# Editing a minibinder against a Pseudoxanthomonas protein-tyrosine-phosphatase

The target phosphatase: MKILIVCVGNICRSPMAEAVLRRRLPDGFAISSAGLAARIGDGVHPVAAEVLREQGYAADDHQARQFERAMIDDAELVLTMEQRHSRALMALAPTLRGRLHLLGRWDGQREIRDPCGRPKASFEEAFEQIERAAQLWCARIA

The starting 69-residue minibinder: MSELVREILSRVEAFAERVAREGDIDEDTRNAAEYAARLAKEARTEELTSEELVRKLEKVKIASLIIQR

In silico complex, binder last:
Amino acid sequence: MKILIVCVGNICRSPMAEAVLRRRLPDGFAISSAGLAARIGDGVHPVAAEVLREQGYAADDHQARQFERAMIDDAELVLTMEQRHSRALMALAPTLRGRLHLLGRWDGQREIRDPCGRPKASFEEAFEQIERAAQLWCARIA
Amino acid sequence: MSELVREILSRVEAFAERVAREGDIDEDTRNAAEYAARLAKEARTEELTSEELVRKLEKVKIASLIIQR
């Protein structure tokens, strides 16, 4: 199954979600991420990378990339952080209906806020929300 | 490109630049605003094929929806 994870900058939330899902899903899954307004070429935000390491995840060789419409064609599931991200993608590509969901869908439709520019505690909170959401997705699709 | 589309892009550019300068916005909104402003300017001023213009307008639309809330 091909999963595309989308946030805005592709340096904080979506790289963390990418790392968590890759660890928790079996080898039959392909996980990728992109940003709706990406910091193209940047690695994982330093504080996000620190939180990942503290939680036992590798800090990847991530390079932020811009979302392109063609990425939807291969994705069987598209996961967003906030409702406004989902609405923007649906306005672009209505064919996403039925395969576009919040990452927090199974956690009461929880939105996961941007921790960039905020204290480390905000990155820790985002990671905890991402990890919980990923566990709930894995229970349904793994 | 029609003069109407060029005028709309100019207004999008000006609005996005204003949002990008606001002091109390999150990084997602600032990044989307900076991106929308840059793309709107490029779409209005550069020599683009029809396909390039459509792709750029799509990205402007997405980014604009992010900053408008």
């Amino acid at each position: 199954m091909k999963i595309l994870i989308v946030c805005v900058g592709n340096i904080c939330r979506s790289p963390m979600a990418e790392a968590v899902l890759r660890r928790r899903l079996p080898d039959g899954f392909a996980i990728s991420s992109a940003g709706l307004a990406a910091r193209i070429g940047d690695g994982v935000h330093p504080v996000a990378a620190e939180v990942l390491r503290e939680q036992g995840y590798a800090a990847d060789d991530h390079q932020a990339r811009q979302f392109e419409r063609a990425m939807i064609d291969d994705a069987e599931l598209v996961l967003t952080m906030e409702q406004r991200h989902s609405r923007a993608l649906m306005a672009l590509a209505p064919t996403l209906r039925g395969r576009l969901h919040l990452l927090g869908r199974w956690d009461g439709q929880r939105e996961i806020r941007d921790p960039c520019g905020r204290p480390k505690a905000s990155f820790e909170e985002a990671f905890e929300q991402i990890e919980r959401a990923a566990q709930l997705w894995c229970a349904r699709i793994a | 490109m029609s003069e109407l589309v060029r005028e709309i892009l100019s207004r999008v550019e000006a609005f996005a630049e204003r949002v990008a300068r606001e002091g109390d916005i999150d990084e997602d909104t600032r990044n989307a605003a900076e991106y929308a402003a840059r793309l709107a300017k490029e779409a209005r001023t550069e020599e683009l094929t029809s396909e390039e213009l459509v792709r750029k307008l799509e990205k402007v639309k997405i980014a604009s929806l992010i900053i408008q809330r």

The target site combined charged residues (R13, R39, E68, R69, E82, R84, D114) with a nonpolar patch (L36, F67, A88, L92). The binder met it mainly with its second and third helices. All structures and outcomes here were computed, not measured.

## D28E/I66V

With D28E/I66V in place, the target was predicted to be engaged less well than by the running best, the starting design. In helix 2, the binder's D28 had formed salt bridges with target R13 and R84, but the longer glutamate kept only the first. In helix 3, valine retained I66's contact with target L36 and gained V8, but no longer lay against R84 or H85. Either loss may have mattered.

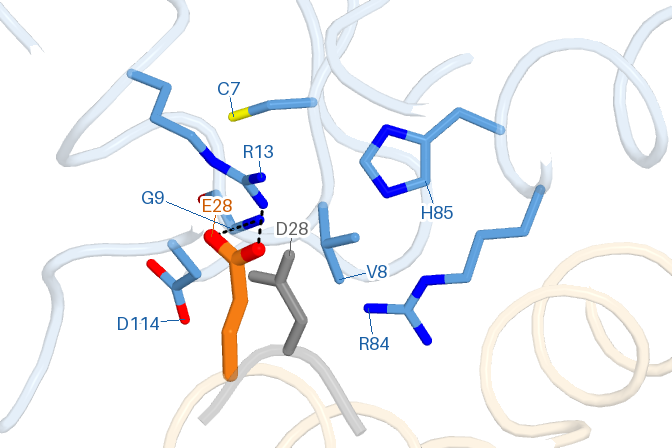
D28E, with the old side chain in gray, the new one in orange, and target residues including R13, R84 and D114 in blue. Dashes in these pictures mark polar contacts in a single prediction; the discussion ignores those that don't recur across predictions.

## E58W/K59F

E58W/K59F sharply weakened predicted binding. The binder's E58 and K59, in helix 3, had paired with target R69 and E68 respectively. Aromatic rings cannot form those salt bridges, a plausible cause, although the model could not place this candidate reliably.

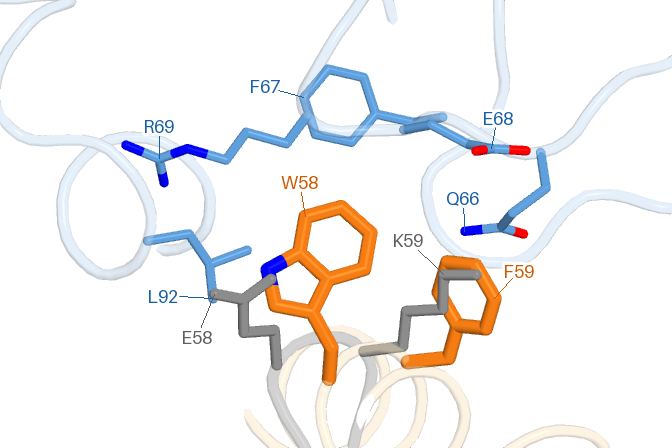
E58W/K59F beside target E68, R69 and L92.

## Y35E/I62F

Y35E/I62F appeared highly detrimental to modelled binding. The binder's Y35 had rested against target A37 and hydrogen-bonded to Q66, while I62 nestled among L36, F67 and L92. No dependable complex emerged, but glutamate gives up the ring's broad surface, and phenylalanine may have crowded the nonpolar patch.

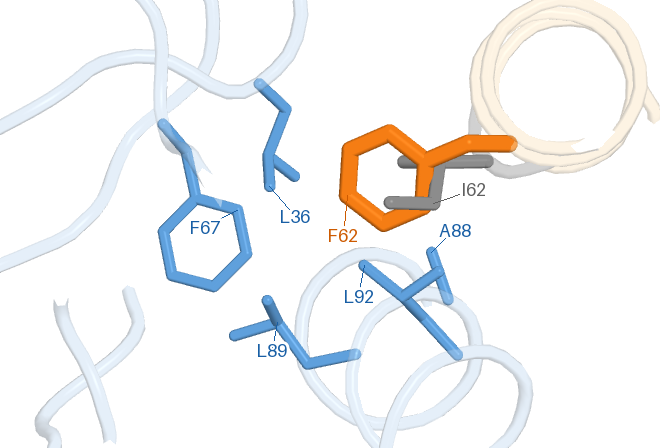
I62F among target L36, F67 and L92.

## E27N/D28N

Our model suggested that E27N/D28N greatly hindered recognition of the target, and it left the docking uncertain. The binder's E27 had touched target C116. Asparagine at 28 preserves aspartate's size but removes its charge, so losing the salt bridges to target R13 and R84 was one likely factor.

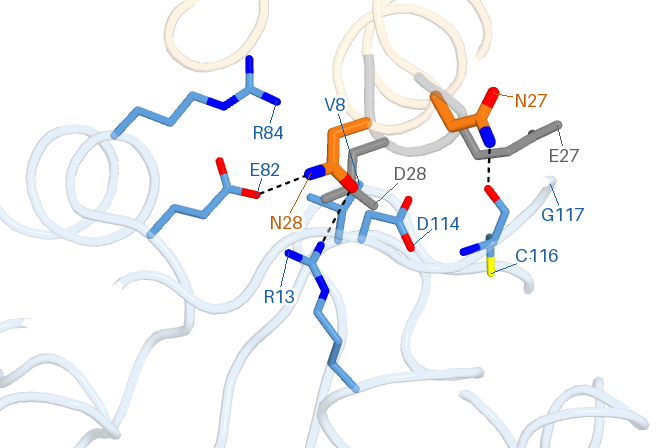
E27N/D28N near target R13, R84, D114 and C116.

## D28G/Y35N/I66V

In this model, D28G/Y35N/I66V appeared to leave the binder worse at binding the target. Glycine kept only D28's backbone hydrogen bond to target D114. N35 merely grazed target A37 and lost Q66, while V66 again traded contact with R84 and H85 for V8. The binder's K59 also lost its salt bridge to target E68, so the interface thinned along both helices.

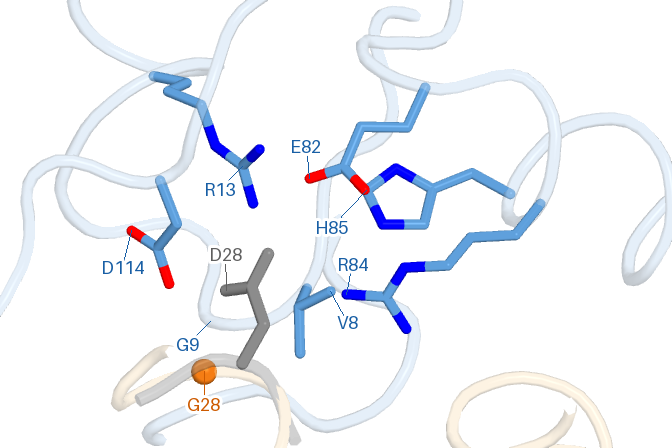
D28G near target R13, R84 and D114.

## A32L/E58R/L65F

When A32L/E58R/L65F was applied, predicted binding fell steeply. The binder's A32 had just brushed target A37, and L65 had leaned on A88. Both replacements added bulk, while R58 put a positive charge where glutamate had paired with target R69. Crowding and repulsion were both plausible, but no reliable arrangement was found to check them against.

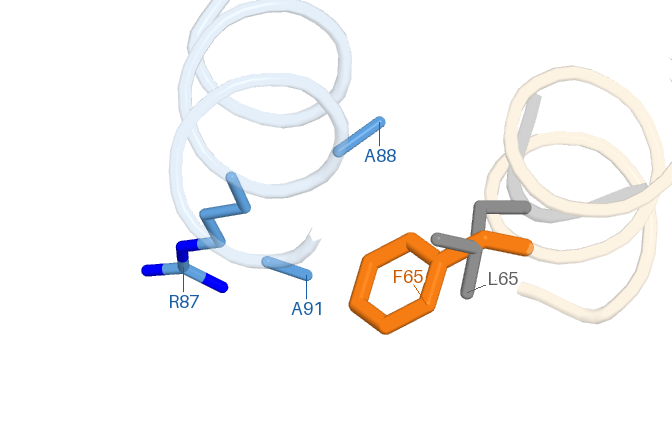
L65F beside target R87, A88 and A91.

## D28K/K59Q/L65Y

With D28K/K59Q/L65Y in place, modelled engagement was far poorer than with the running best, and the binder's position was unresolved. K28 reversed the charge that had faced target R13 and R84, Q59 neutralized the partner of target E68, and Y65 brought a large ring to the spot beside target A88. Any of these could have contributed.

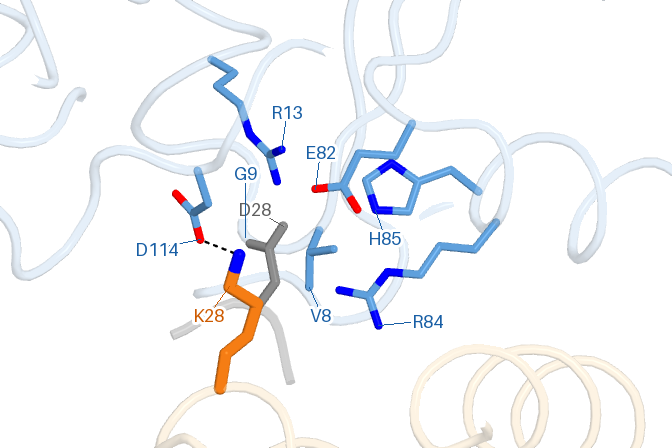
D28K near target R13, E82, R84 and D114.

## E27D/L65V

E27D/L65V improved predicted binding and became the running best. The shorter D27 kept E27's contact with target C116 and added a salt bridge to R39, though it sat near the similarly negative D114. V65 touched target R87 as well as A88, suggesting that a compact side chain suited that helix surface. The binder's N31 also gained a hydrogen bond to the backbone of target A37. Neither replacement was tested alone.

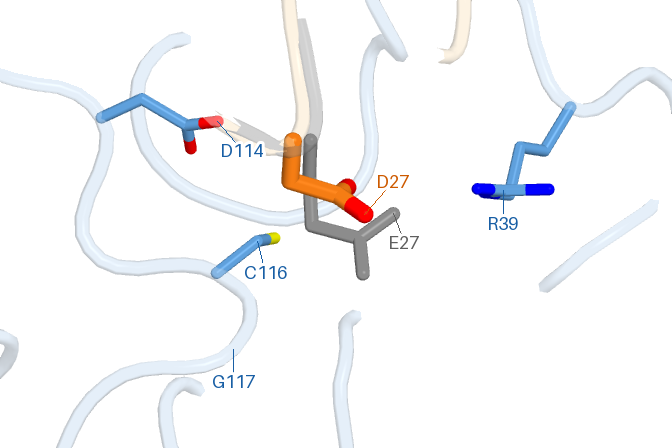
E27D with target R39, D114 and C116.

## Y35W/E58L/K61E

Y35W/E58L/K61E appeared severely detrimental to predicted binding, with no trustworthy placement of the binder. Tryptophan lacks the hydroxyl Y35 could offer target Q66, and leucine cannot replace E58's salt bridge to target R69. The binder's K61 had lain against target A91 and hydrogen-bonded to its backbone, a donor role that a glutamate side chain is ill suited to fill.

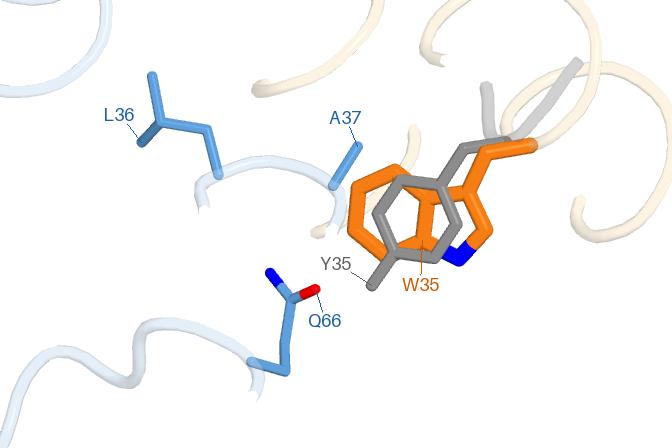
Y35W beside target L36, A37 and Q66.

## D27S/N31R

Our model suggested that D27S/N31R enhanced recognition of the target, and both helix 2 replacements were carried forward. Serine gave up the salt bridge to target R39 but turned an awkward pairing of acids into a hydrogen bond with D114, adding another to the C116 backbone.

The binder's N31 had reached only the backbone of target A37. R31 hydrogen-bonded to the backbones of both A37 and A38 and lay against V8, A37 and R39. Arginine's reach and multiple donors may have outweighed its closeness to the positive R39.

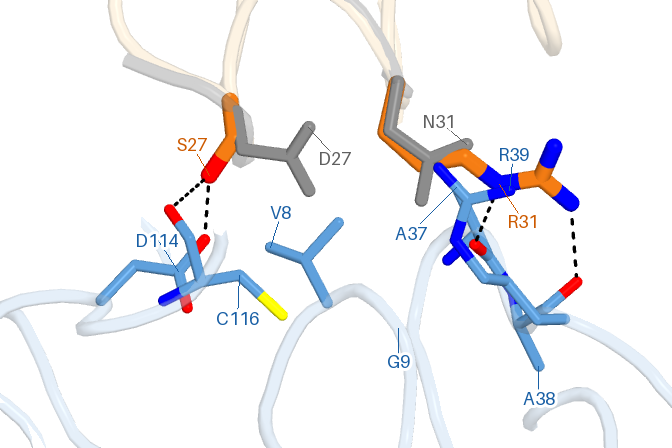
D27S/N31R with target V8, A37, A38, R39, D114 and C116.

## D28Q/Y35K/E58Q

In this model, D28Q/Y35K/E58Q appeared to leave the binder much worse at binding the target. The glutamines neutralized the acids that had paired with target R13, R84 and R69, and lysine removed the ring beside target A37 and Q66. The predicted complex was too uncertain to show what took their place.

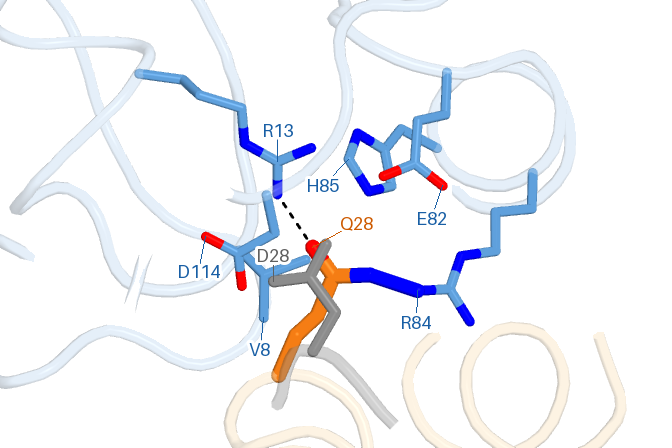
D28Q near target R13, R84 and H85.

## R44L/E58D/R69N

When R44L/E58D/R69N was applied, predicted binding went up, making this candidate the running best. Position 44, in helix 2, had no persistent target contact before or after. D58 preserved both the salt bridge to target R69 and the contact with L92.

The binder's own R69, at its C-terminus, had made a backbone hydrogen bond to target R87 but sat near the positive R84. Neutral N69 lay against both arginines instead. Relief of repulsion was a reasonable explanation, though the replacements were not separated. The binder's S27 lost its bond to the target C116 backbone.

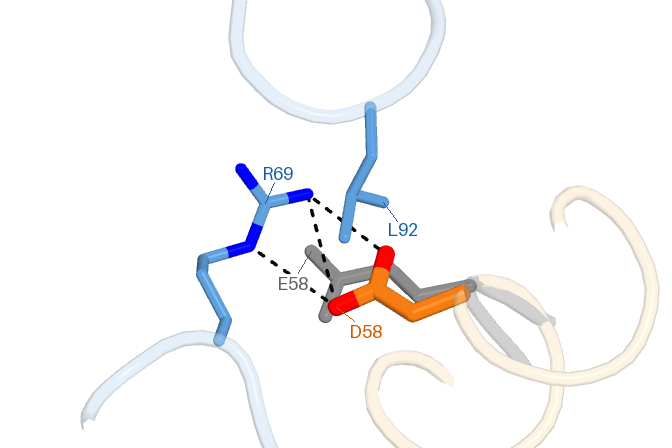
E58D beside target R69 and L92.

## T29D/L48F

With T29D/L48F in place, the target was predicted to be engaged far less well than by the running best. In helix 2, D29 converted T29's hydrogen bond with target R84 into a salt bridge, while loop position 48 had no lasting target contact either way. However, the binder's D28 lost a hydrogen bond to target H85, R31 lost contact with target V8, and K59 with target Q66. The new ion pair may have come at its neighbors' expense.

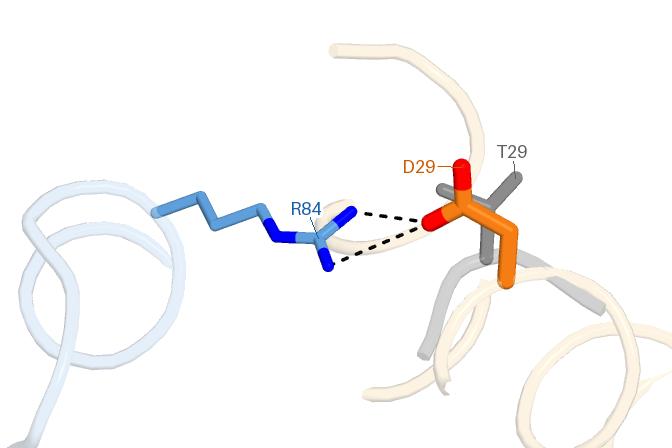
T29D beside target R84.

## E22R/T29D

E22R/T29D greatly weakened modelled binding. Loop position 22 made no consistent target contact with either side chain. D29 again paired with target R84, while the binder's D28 lost its links to R84 and H85, and S27 lost its hydrogen bond to target D114. T29D was never tested alone, but the two results suggested that another acid beside the binder's D26 and D28 unsettled the network around target R84.

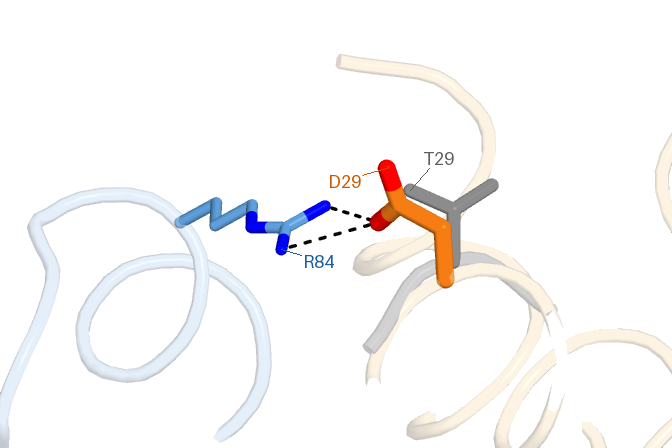
T29D facing target R84.

## R31Y/I66V

R31Y/I66V appeared strongly detrimental to predicted binding. Tyrosine touched only target R39, giving up R31's contacts with V8 and A37 and its bonds to the A37 and A38 backbones. The ring apparently could not stand in for arginine along this loop. V66 kept target L36 and its backbone hydrogen bond to R84, but no longer rested against that arginine.

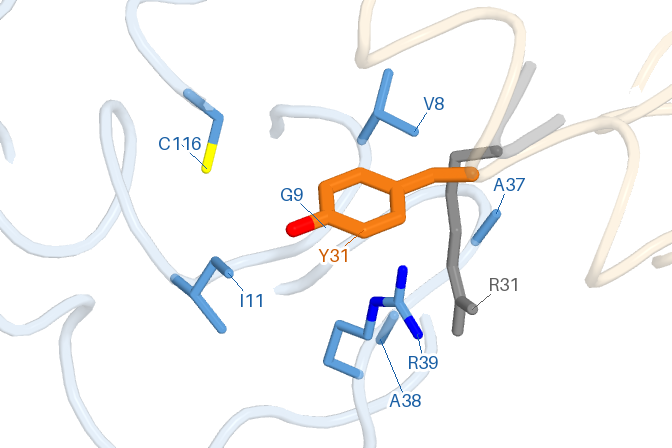
R31Y with target V8, A37, A38 and R39.

## D28Q/D58N

Our model suggested that D28Q/D58N substantially hindered recognition of the target. Q28 hydrogen-bonded to target R13, E82 and H85 but lost the salt bridges to R13 and R84. N58 still touched target L92 but no longer paired with R69, and the binder's S27 lost its bond to target D114. Neutral hydrogen bonds seemed a poor substitute for charge pairing.

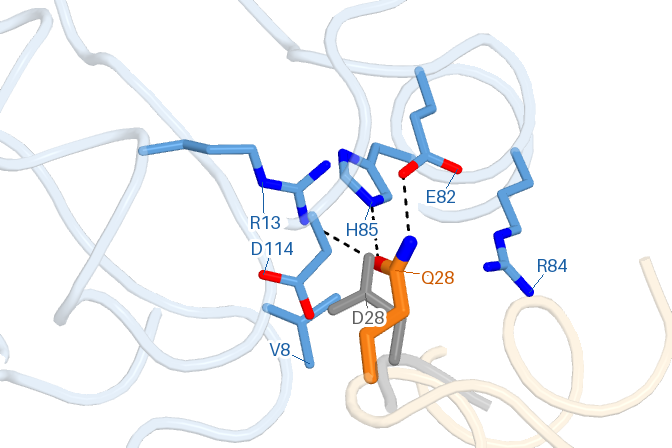
D28Q among target R13, E82, R84 and H85.

## The best design and what the target wants

The best design carried E27S/N31R/R44L/E58D/L65V/R69N relative to the start. It was predicted to bind far better, with a confidently modelled interface.

Its sequence: MSELVREILSRVEAFAERVAREGDIDSDTRRAAEYAARLAKEALTEELTSEELVRKLDKVKIASVIIQN

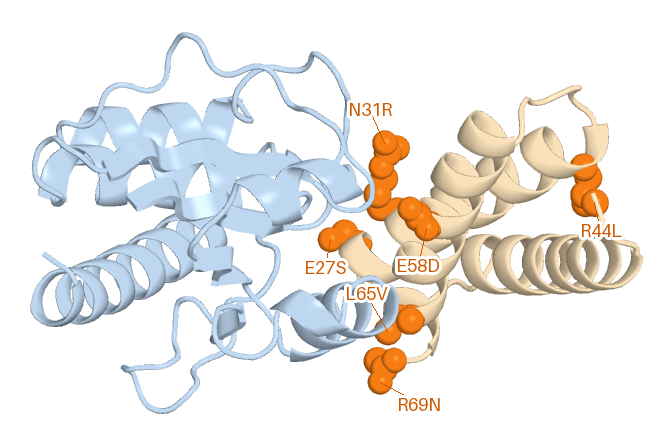
The final complex, with the target in pale blue, the binder in pale orange, and side chains that differ from the start as orange spheres.

Because replacements came in groups, preferences at single positions are inferences. In helix 2, the predictions favor aspartate at binder position 28 to bridge target R13 and R84, with D26 and a neutral T29 also engaging R84. They favor a small hydrogen-bonding residue at 27 facing target D114, arginine at 31 along the A37–R39 loop, and tyrosine at 35 beside A37 and Q66.

In helix 3, they favor an acid at 58 for target R69, and lysines at 59 and 61 for E68 and A91. Isoleucines at 62 and 66 and a compact valine at 65 suited the nonpolar patch, and a neutral residue at 69 suited target R84 and R87.

The predictions argue against replacing D28, removing the negative charge at 58, adding an acid at 29, shortening I66, or putting aromatic rings at 31, 62 or 65.